# Binder design against segregation and condensation protein B from Lactobacillaceae

Target sequence: MNSNLARIEALIYVTGETGISIDQIQKQLNLSLEEVTTLLKQLTFKYQSDDESGLQVINFDQRYQITTKPELNPDLKRLYSDDNHRILTQASLEGLTIIAYNQPITRVEVDDIRGVNSSAIIQKLFKQGLITTAGKSNVAGNPRLYKTTDLFLNLFGLNSLDDLPPMDLDNDLKGE

Starting binder: MKRLSLEEYAEEAEKIFKKRFEEALEENGGDFEEVMRQMRPFFYLLQAAYTVLERQRERRRRR

In silico complex, binder last:
């Protein structure tokens, strides 16, 4: 008989890139919000503390997913380069550019610069390990801030963000 | 802190790309094909940056 922890793990795994929300876990397993929240914390810690696991549990936009640990990115670099060549869209590259030049930055600020909703591309870039969180903003709601990662630098052949050409943004506010 | 026009940005980006390409060639023993493969993502990133800047300038002019 498998524990509720194992049942949650299986649900997160099988949903793949879509991820699964707490509400969906509650409905599927007939568990309370408190039970699911507690078990998700336990599962996240289990992966985080296990140096012999290459996986982690992430929470992006209230959906939980299993993905690889960021410290393994050097081992995965070549695979990501091939996938990046095939799967990085213009929209993803624009999102990366905006984050690289303006980090730490919130999703809403990225949306303002792009003029369109960026939730999907930020989720994709986060899952791919090209961006990560950089704390929370001081504005109302305390939205998450994002920054680029060492994998980003490695993938694009940069030693640091200073290797990017300076972008002249007018003195007008970015992402108003 | 530099204020660059779109044309100046493109010129600076080209200069930086060429410099990095030459450095990568030296690091890879002159293997042009390997360097092309390594540097292609950077080229696309620079093009995306230009597109973002171009769009931002266009929106400012309409205001």
């Amino acid at each position: 008989m498998n524990s509720n922890l194992a049942r949650i793990e299986a649900l997160i795994y099988v949903t793949g890139e879509t991820g699964i929300s707490i509400d969906q876990i509650q409905k599927q397993l007939n568990l309370s919000l408190e039970e699911v929240t507690t078990l998700l914390k336990q599962l996240t810690f289990k992966y985080q503390s296990d140096d012999e696991s290459g996986l982690q549990v992430i929470n992006f936009d209230q959906r939980y997913q299993i993905t690889t640990k960021p410290e393994l990115n050097p081992d995965l670099k070549r695979l990501y380069s091939d996938d990046n060549h095939r799967i990085l869209t213009q929209a993803s590259l624009e999102g990366l550019t905006i984050i690289a030049y303006n980090q730490p930055i919130t999703r809403v600020e990225v949306d303002d610069i792009r003029g369109v909703n960026s939730s999907a591309i930020i989720q994709k870039l986060f899952k791919q390990g090209l961006i990560t969180t950089a704390g929370k903003s001081n504005v109302a709601g305390n939205p998450r801030l994002y920054k680029t990662t060492d994998l980003f630098l490695n993938l694009f052949g940069l030693n640091s963000l200073d290797d990017l050409p300076p972008m002249d943004l007018d003195n007008d506010l970015k992402g108003e | 802190m530099k204020r660059l026009s779109l044309e100046e940005y493109a010129e600076e980006a080209e200069k930086i790309f060429k410099k990095r390409f030459e450095e990568a060639l030296e690091e890879n023993g002159g293997d042009f094909e390997e360097v092309m493969r390594q540097m292609r993502p950077f080229f696309y990133l620079l093009q995306a940056a230009y597109t973002v800047l171009e769009r931002q300038r266009e929106r400012r002019r309409r205001r």

All structures and effects described here are computed predictions of the binding interface, not measurements.

## Contacts around the target's P165 and F156

The Y9E+A49P variant's predicted grip on the target is far looser than the starting design's, and it cannot be placed reliably. Originally, Y9 in binder helix 1 lies against the target's P165 and M167, and A49 in helix 2 meets the target's T97. A charge beside nonpolar residues and a proline within a helix are both plausible causes.

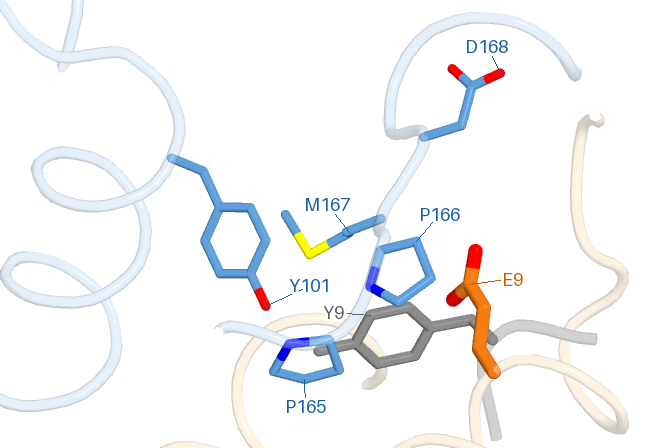
Y9E near the target's P165 and M167, with the old side chain gray, the new one orange and target residues blue. Dashes in these pictures mark polar contacts in a single prediction; the text counts only contacts that most of the models share.

With I16G+R37I+F42Q, predicted binding drops sharply, and the binding mode is uncertain. The binder's I16 and F42 had covered the target's P165 and L158. Losing that nonpolar surface may outweigh any relief from removing the binder's R37, a positive charge near the target's R78.

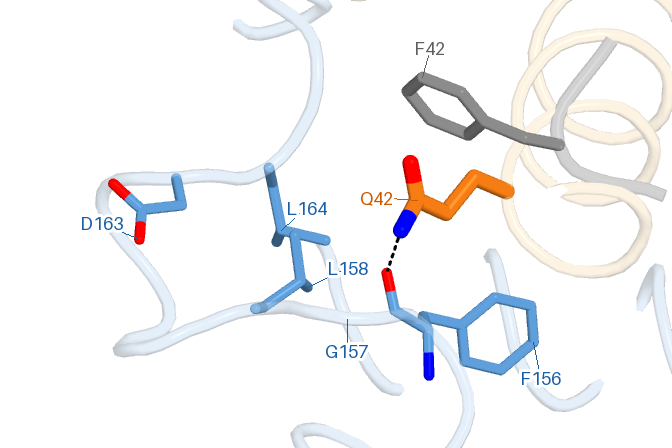
F42Q beside the target's F156 and L158.

The R40S+P41G+R57H variant is predicted to bind worse. In helix 2, glycine keeps little of P41's contact with the target's F156, and serine loses R40's faint touch on the target's H85. Position 57 has no lasting contact either way, so the thinner cover over F156 is a reasonable suspect.

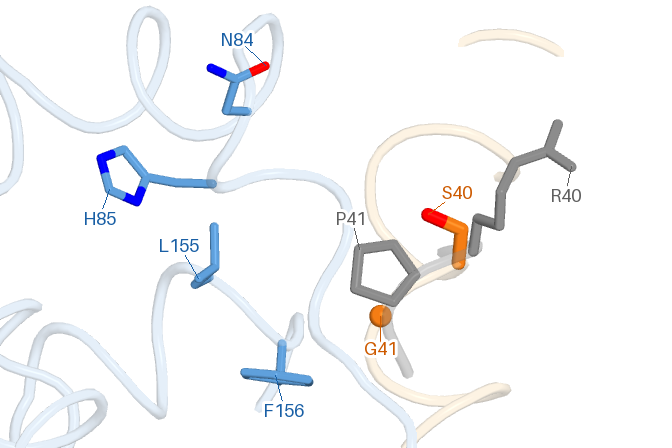
P41G and R40S near the target's H85 and F156.

The modelled grip of L45D+L46A is much weaker, with no dependable pose. The binder's L45 had rested on the target's F152 and F156, and its L46 on P165. Aspartate is costly to bury against aromatic rings, and alanine probably falls short of the proline.

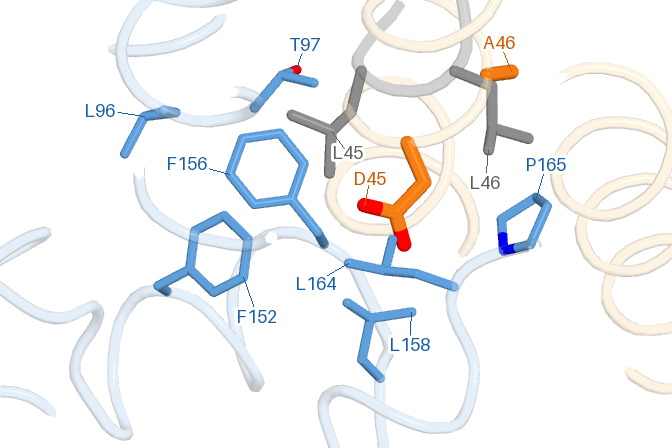
L45D and L46A laid onto the earlier design's pose, near the target's F152, F156 and P165.

For I16K+R20K+R60L, predicted binding stays about level, and the starting design remains the best so far. The binder's K16 still reaches the target's P165, lies along D163 and L164, and hydrogen-bonds to the D162 backbone. Its K20 preserves arginine's salt bridge to the target's D163 and hydrogen bond to the G157 backbone, while L60 loses only marginal contacts. The added contacts bring no net gain.

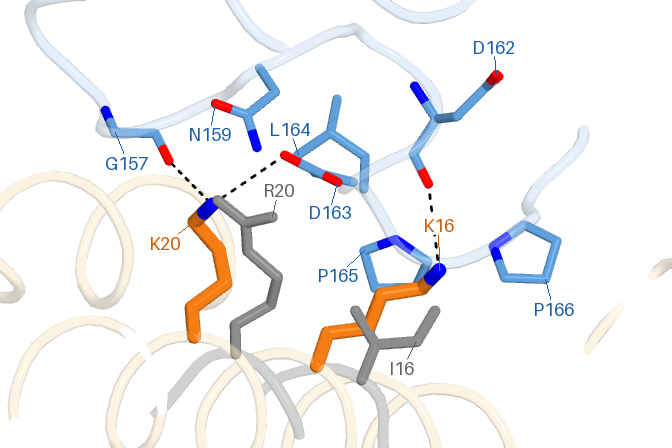
R20K and I16K along the target's G157, D162, D163 and P165.

The R3G+Y9L variant is expected to bind less well. Glycine removes the contact between the binder's opening loop and the target's D168. Leucine only grazes the target's P166 and M167, suggesting that it covers this stretch less fully than a ring. The binder's R20 also loses its salt bridge.

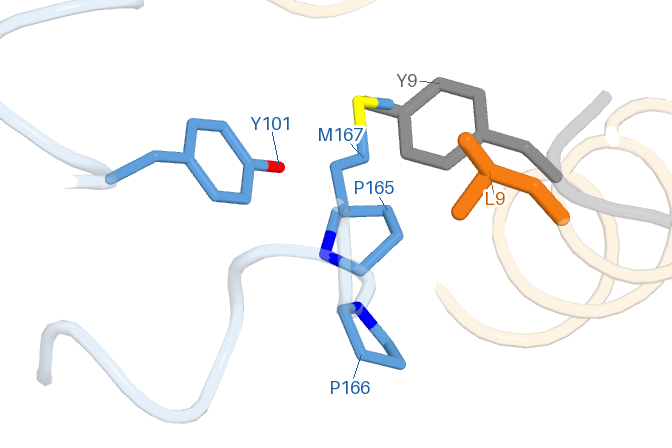
Y9L beside the target's P165, P166 and M167.

R20N+R37Y loosens the predicted grip. The binder's Y37 replaces an unfavorable charge pairing with a contact to the target's K77, and its R3 gains a salt bridge to D168. However, the short, neutral N20 gives up both the salt bridge to the target's D163 and the hydrogen bond to G157, which may cost more.

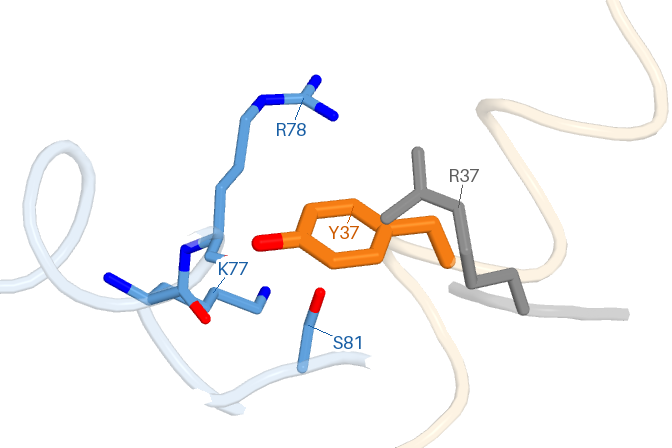
R37Y near the target's K77, R78 and S81.

With F42L+Q56S, predicted binding goes up, and this becomes the best design so far. The contacts explain little: L42 only brushes the target's F156 and L158, S56 loses glutamine's contact with the target's L169, and the binder's R20 loses its salt bridge. The binder's I16 does extend onto the target's D163 and L164, so smaller side chains may let helix 1 settle closer. Both substitutions carry forward.

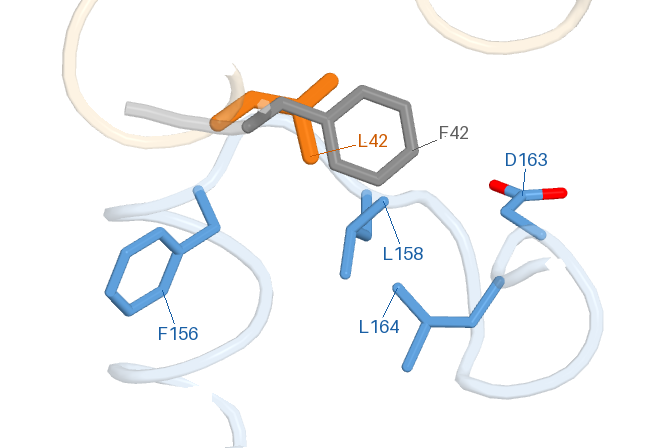
F42L beside the target's F156 and L158.

## The target's L93–Y101 helix and the neighboring loop

The R37L+L42F+A48L variant is predicted to bind far worse than the best design so far, and no trustworthy pose emerges. Restoring F42 undoes part of the previous change, and L37 removes a surface charge. The binder's A48 had sat against the target's L93 and E94, where leucine may be too bulky.

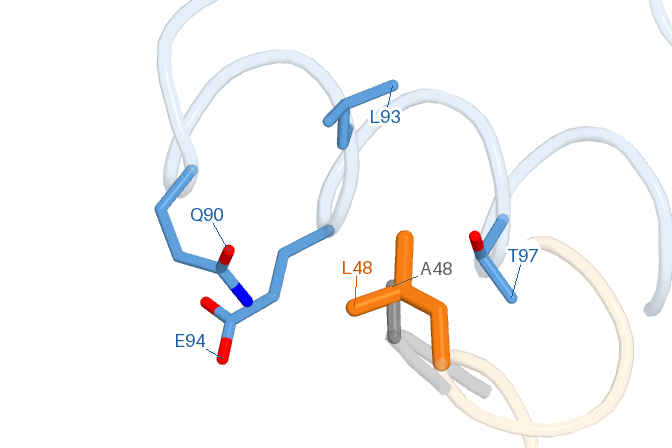
A48L facing the target's L93 and E94.

The computed grip of Y9W+L46H+A48L is also far looser, with its placement unresolved. In the best design so far, Y9 hydrogen-bonds to the target's Y101 and, like the binder's L46, touches P165. A larger ring at 9, a polar one at 46 and added bulk at 48 could each disturb the fit.

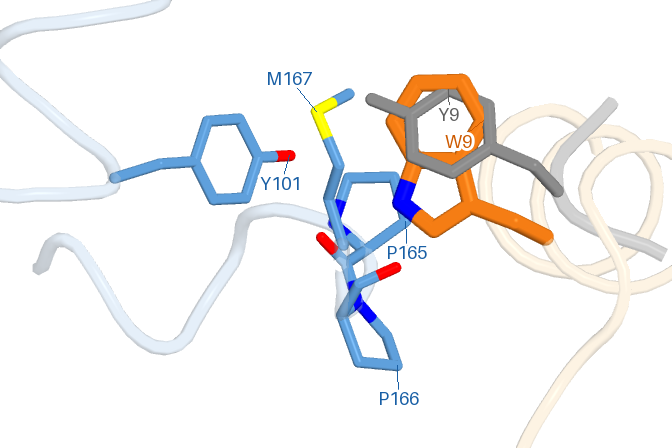
Y9W laid onto the earlier design's pose, near the target's Y101, P165 and M167.

For R37H+L53P, predicted binding falls steeply. The binder's H37 meets the target's S81 and D82, and P53 keeps leucine's contact with the target's M167 while adding L169. Yet the binder's A48 and A49 slip off the target's E94 and T97. Proline lacks the backbone hydrogen a helix needs, so distortion of helix 2 is a likely explanation.

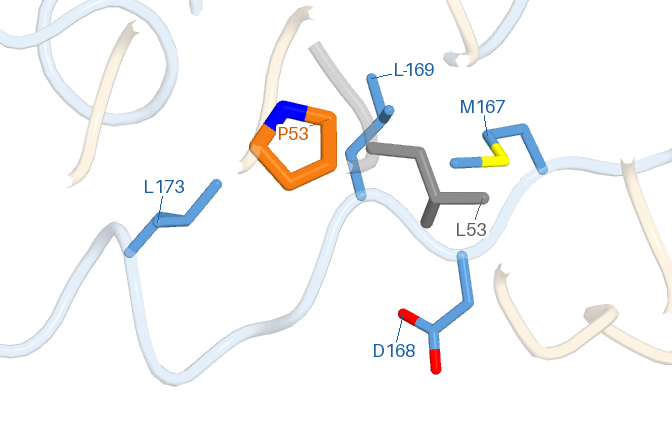
L53P near the target's M167 and L169.

The E12R+P41K+L42Q variant binds much worse in the prediction. The binder's K41 and Q42 form hydrogen bonds to the target backbone from L155 to G157, while R12, like the glutamate before it, scarcely engages. Meanwhile the binder's L4 leaves the target's P166, and its Y9 leaves Y101 and P165. New polar bonds at this greasy patch apparently cannot offset those losses.

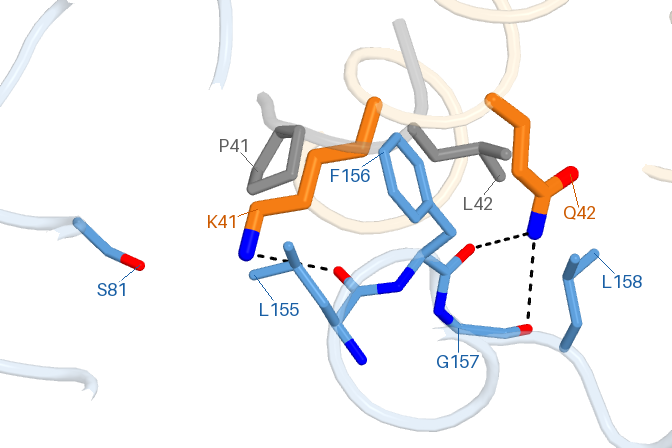
P41K and L42Q beside the target's L155, F156, G157 and L158.

R37S+A49W has a looser modelled grip. S37 makes no lasting contact. Tryptophan extends alanine's contact with the target's T97 to I98, Y101 and L169, but the binder's Y9 loses its hydrogen bond and its V52 parts from L169. The large ring may be displacing its neighbors.

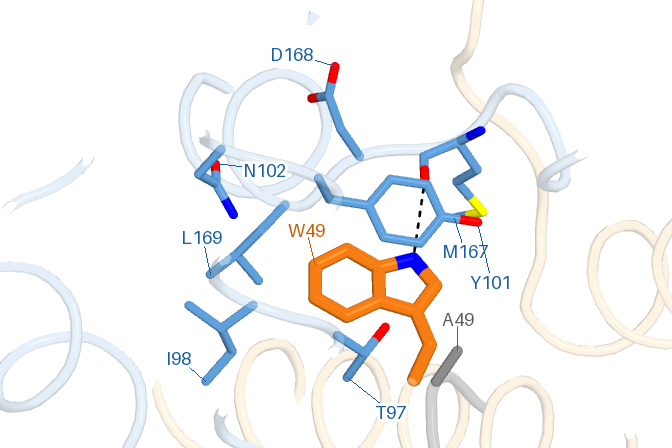
A49W among the target's T97, I98, Y101 and L169.

With Y44L+A48Q, expected binding goes down. Position 44 only skims the target's L93 with either side chain. Q48 keeps alanine's contacts, reaches the target's T97 and hydrogen-bonds to Q90. However, the binder's Y9, A49 and V52 lose the target's M167, T97 and E94, respectively, as though the longer side chain shifts the binder.

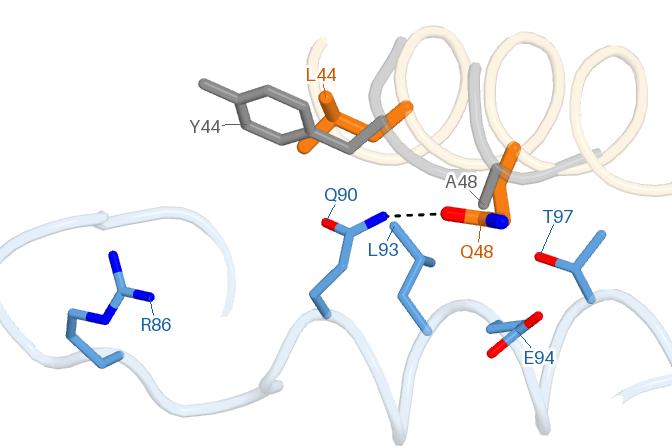
A48Q and Y44L facing the target's Q90, L93, E94 and T97.

The A13L+A49L variant is predicted to bind worse. L13 meets the target's P165 more fully than alanine, and L49 reaches beyond T97 to Y101, P165 and M167. In exchange, the binder's L4, Y9 and I16 lose their links to the target's P166, Y101 and D163. As with tryptophan at 49, crowding may be responsible.

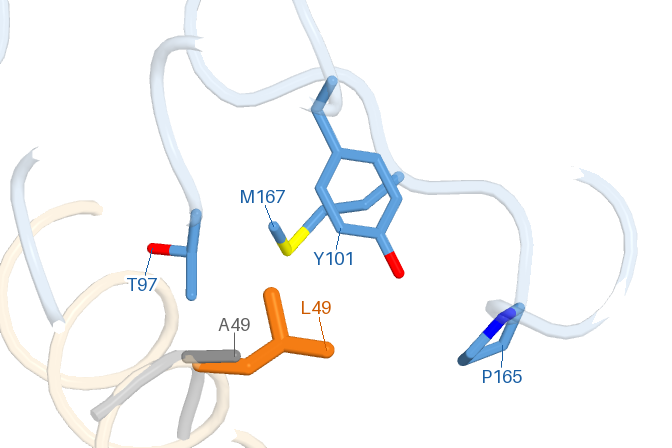
A49L among the target's T97, Y101, P165 and M167.

The Y9F+I16V+R20K variant's predicted grip is tighter, making it the best design so far, and all three substitutions carry forward. F9 gives up the hydrogen bond to the target's Y101 but spans P165, P166 and M167. V16 retreats to the target's P165 alone, and K20 trades the hydrogen bond to G157 for a salt bridge with D163. Better ring packing and the restored charge pair may both help, though neither is tested alone.

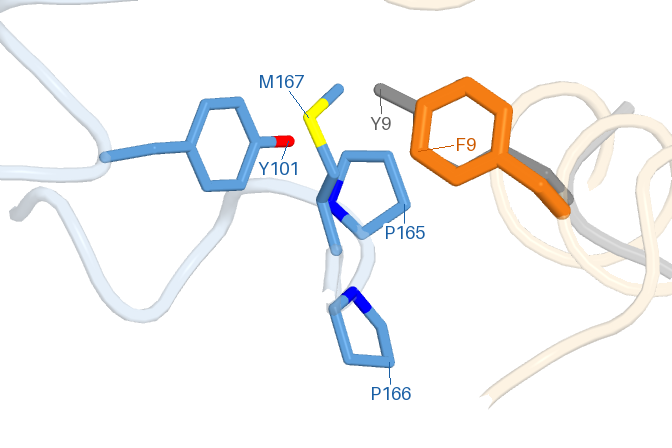
Y9F against the target's P165, P166 and M167.

For L4E+A48L, predicted binding drops heavily, and the pose is again uncertain. Glutamate replaces a leucine that lay on the target's P166, bringing negative charge toward an acidic stretch. Leucine at 48 may again crowd the target's L93 and E94: every variant carrying it fares badly, although it never appears alone.

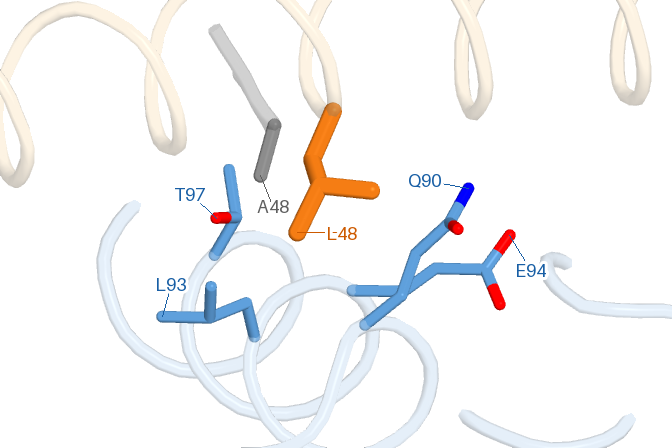
A48L near the target's Q90, L93, E94 and T97.

## The complex as a whole

The best design overall carries Y9F+I16V+R20K+F42L+Q56S. It is predicted to bind better than the starting design, and its interface is modelled with confidence.

Final binder: MKRLSLEEFAEEAEKVFKKKFEEALEENGGDFEEVMRQMRPLFYLLQAAYTVLERSRERRRRR

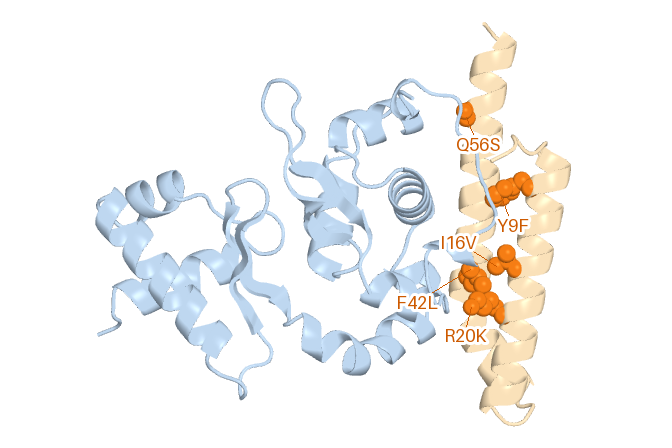
The final complex, with the target pale blue, the binder pale orange and side chains that differ from the start as orange spheres.

## What this target wants from a binder

The predictions favor nonpolar cover for the target's P165–M167 stretch, supplied by the binder's L4, F9, V16, L46 and L53. Phenylalanine or tyrosine suits position 9, whereas variants with leucine, tryptophan or glutamate there fare worse. At the target's F152 and F156, the favored binder residues are P41 and L45, with leucine alongside at 42. Against the target's L93–I98 helix, the predictions favor keeping alanine at binder positions 48 and 49, with V52 next to them.

Around this core, positive binder side chains meet target acids. In the final model, K20 pairs with D163, R37 with D82, R55 with E94 and R60 with D170. Support is clearest for a long, positive residue at 20; position 55 is never varied, and a variant lacking R60 shows little predicted change.

The predictions argue against new prolines in helix 2, acidic or polar replacements in the nonpolar core, and extra bulk at 48 or 49, even when it adds contacts. Because every variant combines substitutions, these preferences for single positions remain inferences.